Design review of a nanobody against a Burkholderiales DUF2489 domain-containing protein

Target sequence: MNEREMTERRRLVELAHAMLDGKLSFLEGAVQVHAIKNRLIGIAERDPDFDAFLTIMSETDHLPLEAQRLLWAPEALARLEPEFKRTEEWAKSFAPQACRKLIARFDTVGGESDDA

Starting nanobody: QVQLAESGGGLVQPGGSLRLSCSASGGFSPSFVIGWYRQAPGKQRELVASILLASEGLTNYADSVKGRFTISRDNVEKRVYLEMNNLKPEDTAVYYCNADGPRGNYWGQGTQVTVSS

Predicted structure:
């Protein structure tokens, strides 16, 4: 495993912890997790540890996130706030366990990545 | 609008088993998290088990029921089940099915489970 791959795996674990700690929303985190998945080599198209995040992203692709929010009038963002909140609560009901599965899979490189 | 129907509640002796079933009018969206909650008299409603219906499902269990209860999905019958084994008097409660989606949250009317000698 190369250094770039290890860096992406470490970043993934950081994202999962940030979501669990409330420092990153599940909606924002799902987008970033998906981006990392696409940069990892050897991850199946349908991977059970990533499917929850794909589900979040697919149900929220109409909501402006991060830089996209700068393209929206403040009044329009305010009208979407109830949907942001509702969708985040929905994600919260399952995403913490999905985050823990990512951490368990990718945080302990010695156990899973030894190739031996 | 989604309407949920629970079944399978009843009276059972300690150590016994029951299987609760939940179905939705028009079926379940893959984005739903289906949860079983319970509320005993004088206590707050608590999550017992949940499953995200997308692809392989993602399950969660309250510590008090781990190893005894199993939540599962039947794609053919379009139902979600709660298998309850080794039942104890403290499992006595009204059990509710909940469907939590990105844009809506739906509750069933509940089914009574009583574990008594």
């Amino acid at each position: 495993m190369n250094e770039r791959e290890m860096t992406e795996r470490r970043r993934l674990v950081e994202l999962a912890h940030a979501m669990l700690d409330g420092k990153l929303s599940f909606l924002e985190g799902a987008v970033q997790v998906h981006a990392i998945k696409n940069r990892l080599i050897g991850i199946a198209e349908r991977d059970p540890d990533f499917d929850a995040f794909l589900t979040i992203m697919s149900e929220t692709d109409h909501l402006p996130l991060e830089a996209q929010r700068l393209l929206w009038a403040p009044e329009a963002l305010a009208r979407l706030e109830p949907e942001f909140k509702r969708t985040e609560e929905w994600a919260k009901s399952f995403a913490p366990q999905a985050c823990r599965k990512l951490i368990a899979r990718f945080d302990t490189v010695g156990g899973e990545s030894d190739d031996a | 609008q989604v309407q949920l129907a629970e079944s399978g509640g009843g009276l059972v002796q300690p150590g016994g088993s029951l299987r609760l079933s939940c179905s939705a009018s028009g079926g379940f969206s893959p984005s739903f998290v289906i949860g079983w909650y319970r509320q005993a008299p004088g206590k707050q409603r608590e999550l017992v088990a949940s499953i995200l219906l997308a692809s392989e499902g993602l399950t969660n269990y309250a510590d008090s029921v781990k190893g005894r209860f199993t939540i599962s999905r039947d794609n053919v019958e379009k139902r979600v089940y709660l298998e309850m084994n080794n039942l104890k008097p403290e499992d006595t409660a009204v059990y509710y099915c909940n469907a939590d989606g990105p844009r809506g949250n739906y509750w069933g009317q509940g089914t009574q489970v009583t574990v008594s000698s």

The site lay on the target's helices and combined an acidic stretch (Asp49, Asp51, Glu59), aromatic Trp90 and Phe94, and basic Arg86 and Lys101. Each chain is numbered sequentially, without an antibody numbering scheme. All structures and binding outcomes were computed, and none was measured. Each round altered the best design so far, called the template, and was compared with it.

Round 1. With Ser55Tyr/Leu58Gln in CDR2, the nanobody was predicted to bind more loosely. Leu58 had rested against target Phe94, Gln97, Ala98 and Lys101, whereas glutamine packed only against Gln97 and hydrogen-bonded to the Phe94 backbone. Tyr55 gained packing around target Asp51, but binder Glu56 now sat near that like charge. Either substitution could have been responsible.

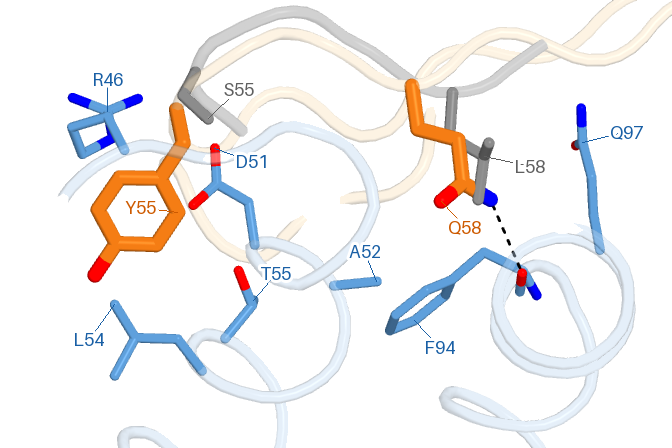
Ser55Tyr/Leu58Gln, with old side chains gray, new ones orange, and target residues including Asp51, Phe94 and Gln97 blue. Throughout, dashed lines are the polar contacts of just the one model drawn; some don't hold up in repeat predictions, and the text doesn't count them.

Round 2. Modelling suggested that Leu52Phe/Gly57Arg in CDR2 enhanced recognition of the target. Phe52 kept leucine's contacts with target Ala52 and Phe94 and also reached Thr55 and Trp90. Arg57 lay against target Pro48, where glycine had made no lasting contact. Both plausibly filled unused space, and the pair entered the template together.

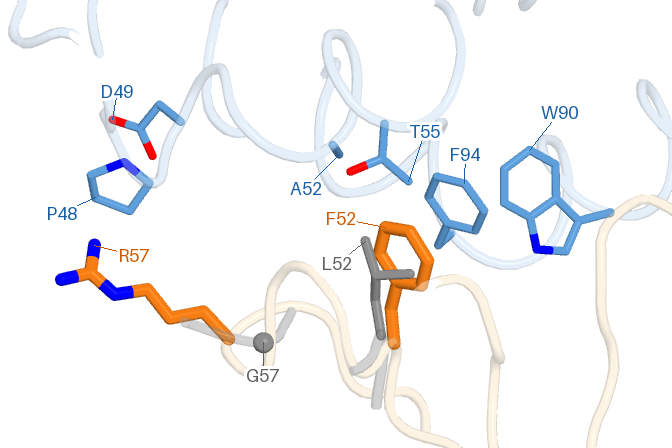
Leu52Phe/Gly57Arg with target Pro48, Ala52, Thr55, Trp90 and Phe94.

Round 3. The Phe52Tyr variant was predicted to bind far worse. The ring lost target Thr55 and Trp90, and binder Ala54 and Leu58 also lost packing. The added hydroxyl probably fitted poorly in this largely nonpolar spot.

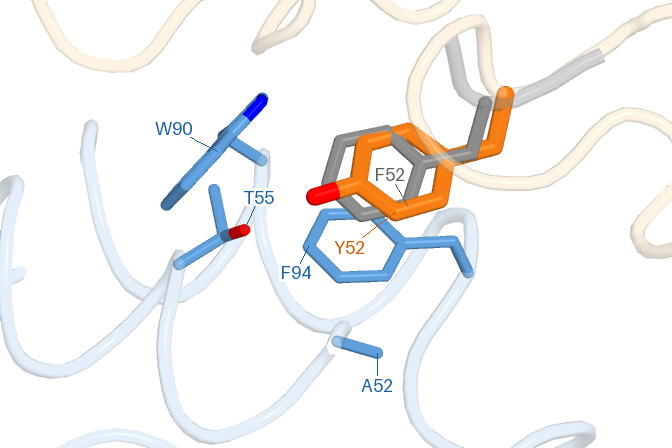
Phe52Tyr with target Ala52, Thr55, Trp90 and Phe94.

Round 4. For Arg103Gln in CDR3, the computed verdict was an impaired binder. Arginine had formed a salt bridge with target Glu59, which neutral glutamine only grazed. Binder Ser31 also lost its hydrogen bond to Glu59, suggesting that the charge pair steadied nearby contacts.

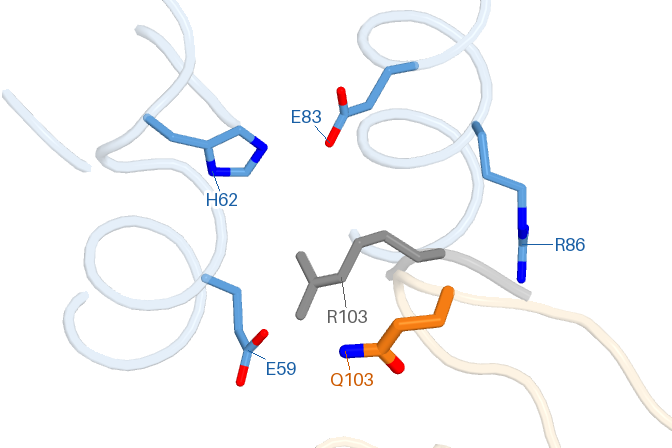
Arg103Gln with target Glu59, His62, Glu83 and Arg86.

Round 5. The Phe52Trp substitution sharply decreased predicted affinity. Tryptophan reached target Asp51 but gave up Trp90, while binder Ala54 and Leu58 came away from target Thr55 and Phe94, respectively. The larger ring apparently crowded its own loop.

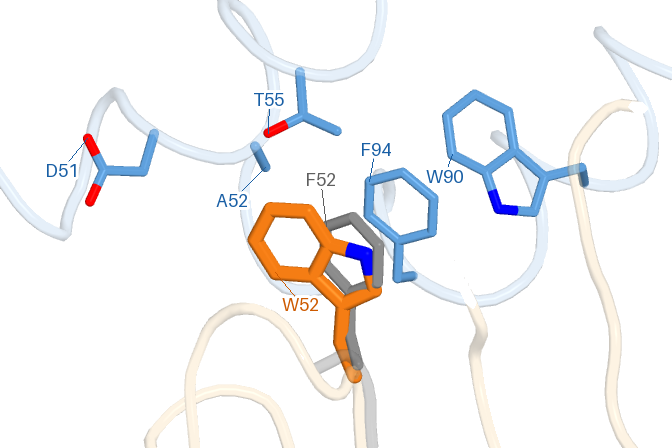
Phe52Trp with target Asp51, Ala52, Thr55, Trp90 and Phe94.

Round 6. With Ser31Arg/Phe52Tyr, binding was predicted to be much looser. Ser31 in CDR1 had hydrogen-bonded to target Glu59 and, through its backbone, to Trp90. The variant could not be placed reliably on the target, so its contacts offered no explanation, although Tyr52 alone had already been costly.

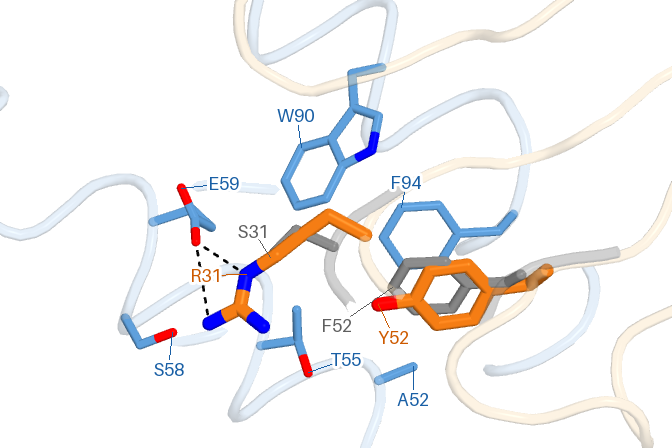
Ser31Arg/Phe52Tyr with target Thr55, Glu59, Trp90 and Phe94.

Round 7. Modelling suggested that Ser31Asp/Phe52Leu greatly hindered recognition. Asp31 replaced a hydrogen bond to target Glu59 with a neighbouring negative charge, and Leu52 fell short of target Thr55 and Trp90. Repulsion and reduced packing may both have contributed.

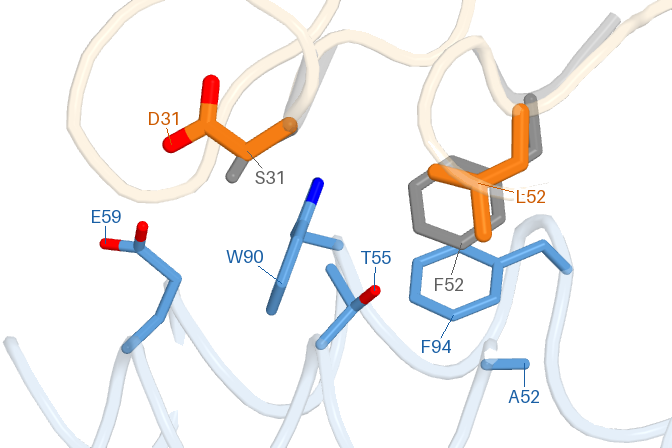
Ser31Asp/Phe52Leu with target Thr55, Glu59, Trp90 and Phe94.

Round 8. The Arg103Asn variant was expected to bind worse. Short, neutral asparagine gave up the salt bridge to target Glu59 and found no stable partner, and binder Phe52 and Leu58 lost some packing. As with glutamine, the result pointed to a need for arginine's charge and reach.

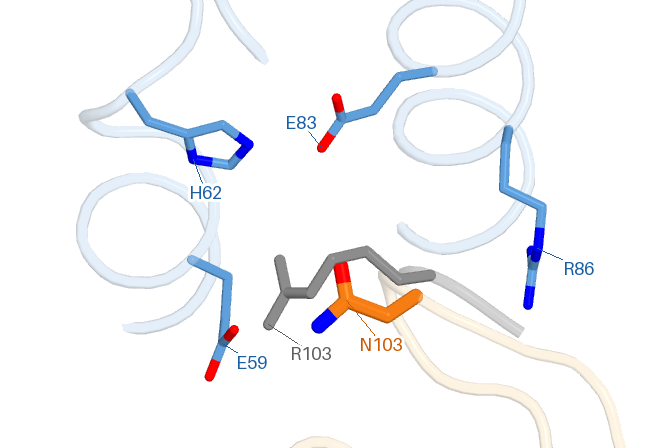
Arg103Asn with target Glu59, His62, Glu83 and Arg86.

Round 9. For Phe52Asn, the computed verdict was a weaker binder. Asparagine retained only target Phe94 among the ring's partners, although binder Ser55 gained a hydrogen bond to the target's Pro48 backbone. The penalty was milder than with tyrosine or tryptophan, so underfilling this space may have cost less than overfilling it.

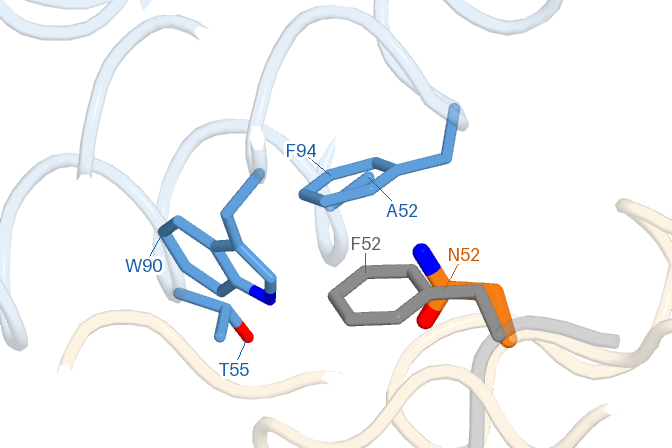
Phe52Asn with target Ala52, Thr55, Trp90 and Phe94.

Round 10. Within CDR2, Ala54Met/Ser55Ile decreased predicted affinity. Ile55 gained packing against target Asp51 and Ala52, but Met54 hardly met target Thr55, where alanine had sat closely. Binder Ser31 also lost target Glu59, and binder Phe52 lost target Trp90. The added bulk may have shifted the loops.

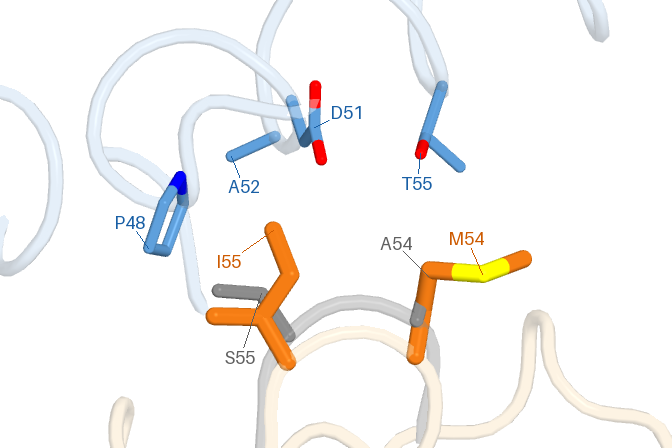
Ala54Met/Ser55Ile with target Pro48, Asp51, Ala52 and Thr55.

Round 11. With Asp100Tyr in CDR3, the nanobody was predicted to bind more tightly. Aspartate's salt bridge with target Arg86 gave way to packing against Trp90 and Ser93 and a hydrogen bond to the Trp90 backbone. These gains apparently outweighed the lost bridge and lost CDR3 backbone hydrogen bonds to target Arg86 and Thr87. Tyr100 joined the template.

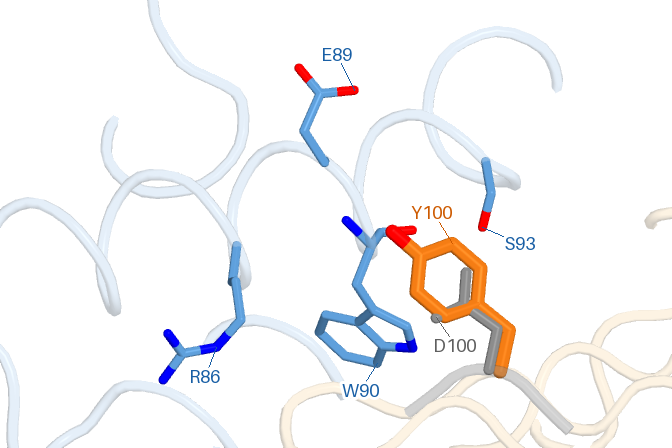
Asp100Tyr with target Arg86, Glu89, Trp90 and Ser93.

Round 12. Modelling suggested that Gly101Arg in CDR3 hindered recognition. Like glycine, arginine only brushed target Trp90, but its neighbours changed partners. Binder Tyr100 moved its hydrogen bond from target Trp90 to Arg86 and left Ser93, while binder Pro102 left target Glu59. Glycine's flexibility may have allowed the loop to seat better.

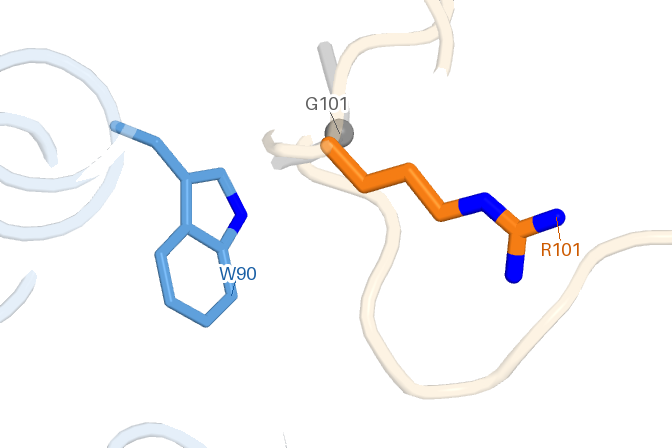
Gly101Arg with target Trp90.

Round 13. The Val33Ser/Ser55Met variant was predicted to bind far worse. In CDR1, Ser33 lost valine's nonpolar contact with target Phe94. Met55 traded a hydrogen bond to the target's Pro48 backbone for packing against Pro48, Asp49 and Ala52, and binder Tyr100 lost its hydrogen bond to target Trp90. Uncovering Phe94 was a plausible cause, but neither substitution was tested alone.

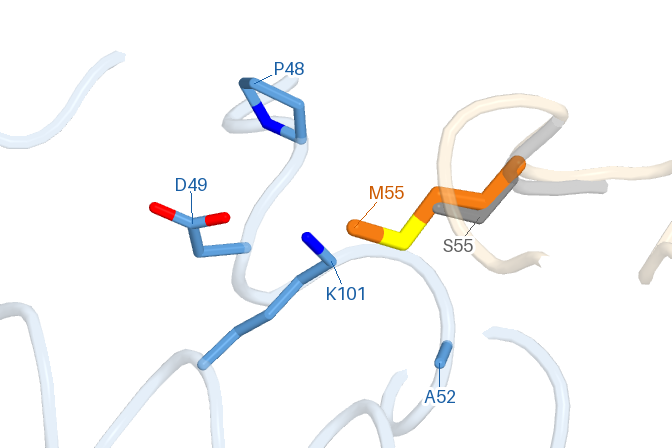
Ser55Met with target Pro48, Asp49, Ala52 and Lys101.

Round 14. For Ser55Asp, the computed verdict was an improved binder. Aspartate gave up serine's hydrogen bond to the target's Pro48 backbone and scarcely touched that residue, so its own contacts did not explain the gain. The benefit may have been indirect: binder Arg57 now hydrogen-bonded to that backbone, and framework Asn60 to target Gln97. Asp55 was carried forward.

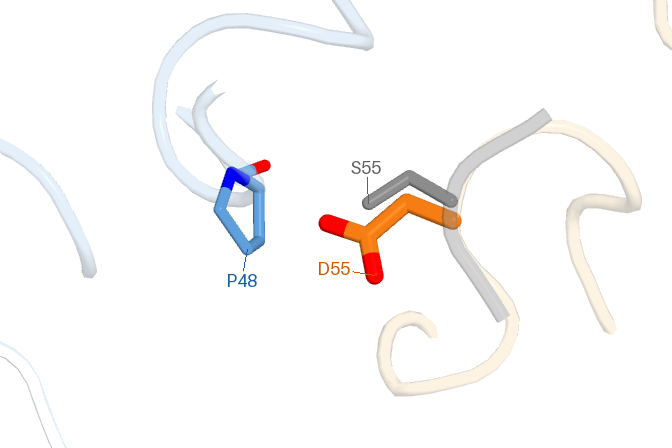
Ser55Asp with target Pro48.

Round 15. The Arg57Asp/Tyr100Asp pair greatly decreased predicted affinity. Arg57 had held target Pro48 and formed a salt bridge with Asp49, despite lying near positive Lys101. Asp57 and Asp55 now paired with target Lys101, while Asp100 regained target Arg86 at the expense of tyrosine's contacts with Trp90 and Ser93. The new salt bridges seemingly could not replace what the larger side chains had supplied.

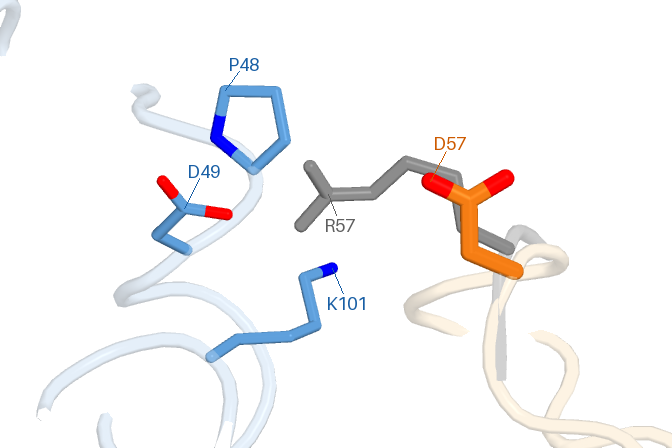
Arg57Asp with target Pro48, Asp49 and Lys101.

Round 16. With Ala54Glu, the nanobody was predicted to bind more loosely. Glutamate formed a salt bridge with target Arg46, but abandoned alanine's contact with Thr55 and pressed against negative Asp51. Repulsion and lost fit probably outweighed the bridge.

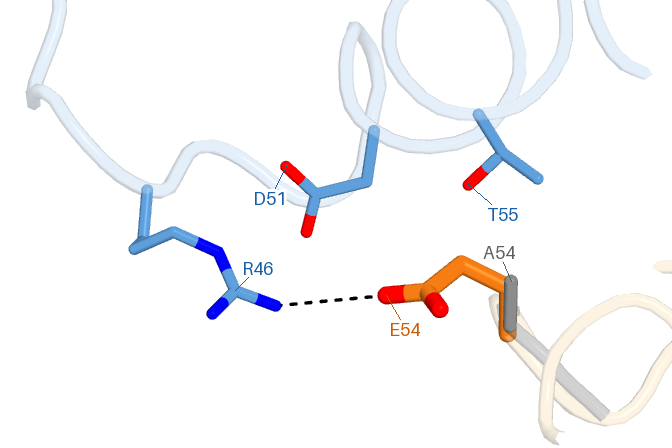
Ala54Glu with target Arg46, Asp51 and Thr55.

Round 17. Modelling suggested that Phe52Asp/Asp55Thr severely hindered recognition. Asp52 lost target Ala52 and Thr55 and only skimmed Phe94. Binder Thr55 settled against target Asp51 and Ala52, while binder Arg57 lost its bonds to target Pro48 and Asp49. Earlier rounds made the missing ring a likely cause, though the two effects were not separated.

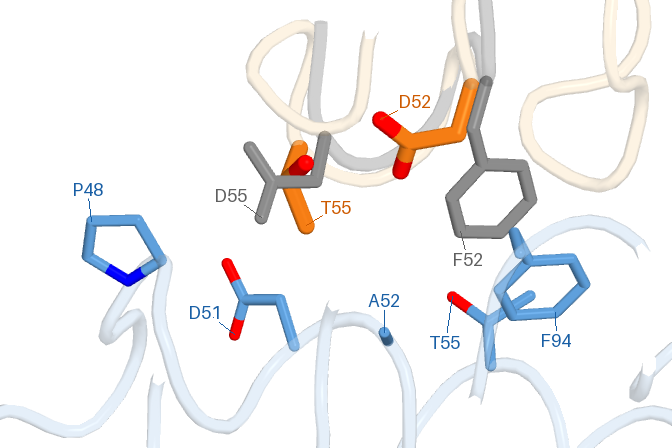
Phe52Asp/Asp55Thr with target Pro48, Asp51, Ala52, Thr55 and Phe94.

The best design was the template from round 14, carrying Leu52Phe/Ser55Asp/Gly57Arg/Asp100Tyr. It was predicted to bind far better than the starting nanobody, and its interface was modelled with confidence.

Final nanobody: QVQLAESGGGLVQPGGSLRLSCSASGGFSPSFVIGWYRQAPGKQRELVASIFLADERLTNYADSVKGRFTISRDNVEKRVYLEMNNLKPEDTAVYYCNAYGPRGNYWGQGTQVTVSS

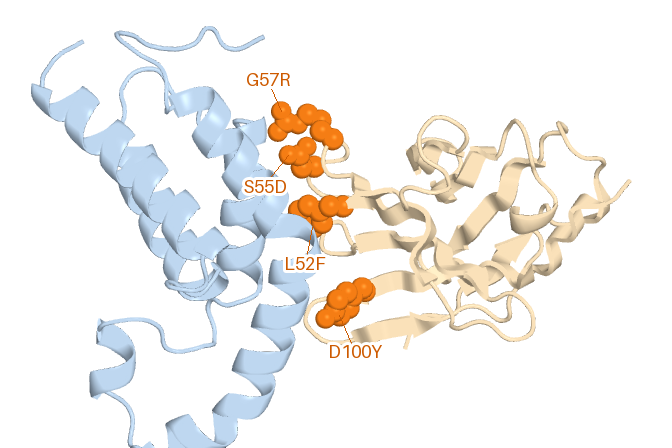
The final complex, with the target pale blue, the binder pale orange and side chains that differ from the start as orange spheres.

Overall, the predictions favored a binder that covered the target's aromatic patch and met its acidic residues with arginines. Phenylalanine was the best residue tried at binder position 52, where it finally lay against target Ala52, Thr55 and Phe94. Tyrosine at 100 covered target Trp90 and Ser93, and arginine at 103 paired with target Glu59. Arg57 engaged target Pro48 and Asp49, nonpolar Val33 and Leu58 covered the helix from target Phe94 to Lys101, and small Ser31 sat beside target Glu59, although these binder positions were changed only in combination with others. The loops fared best with small Ala54 and Gly101, and with aspartate at 55.

The predictions argued against larger or polar residues at binder position 52, neutral amides at 103, and acids placed against target Asp51 or Glu59. Variants with bulky side chains at 54, 55 or 101 also fared worse, and new salt bridges did not pay off when they came at the cost of established packing.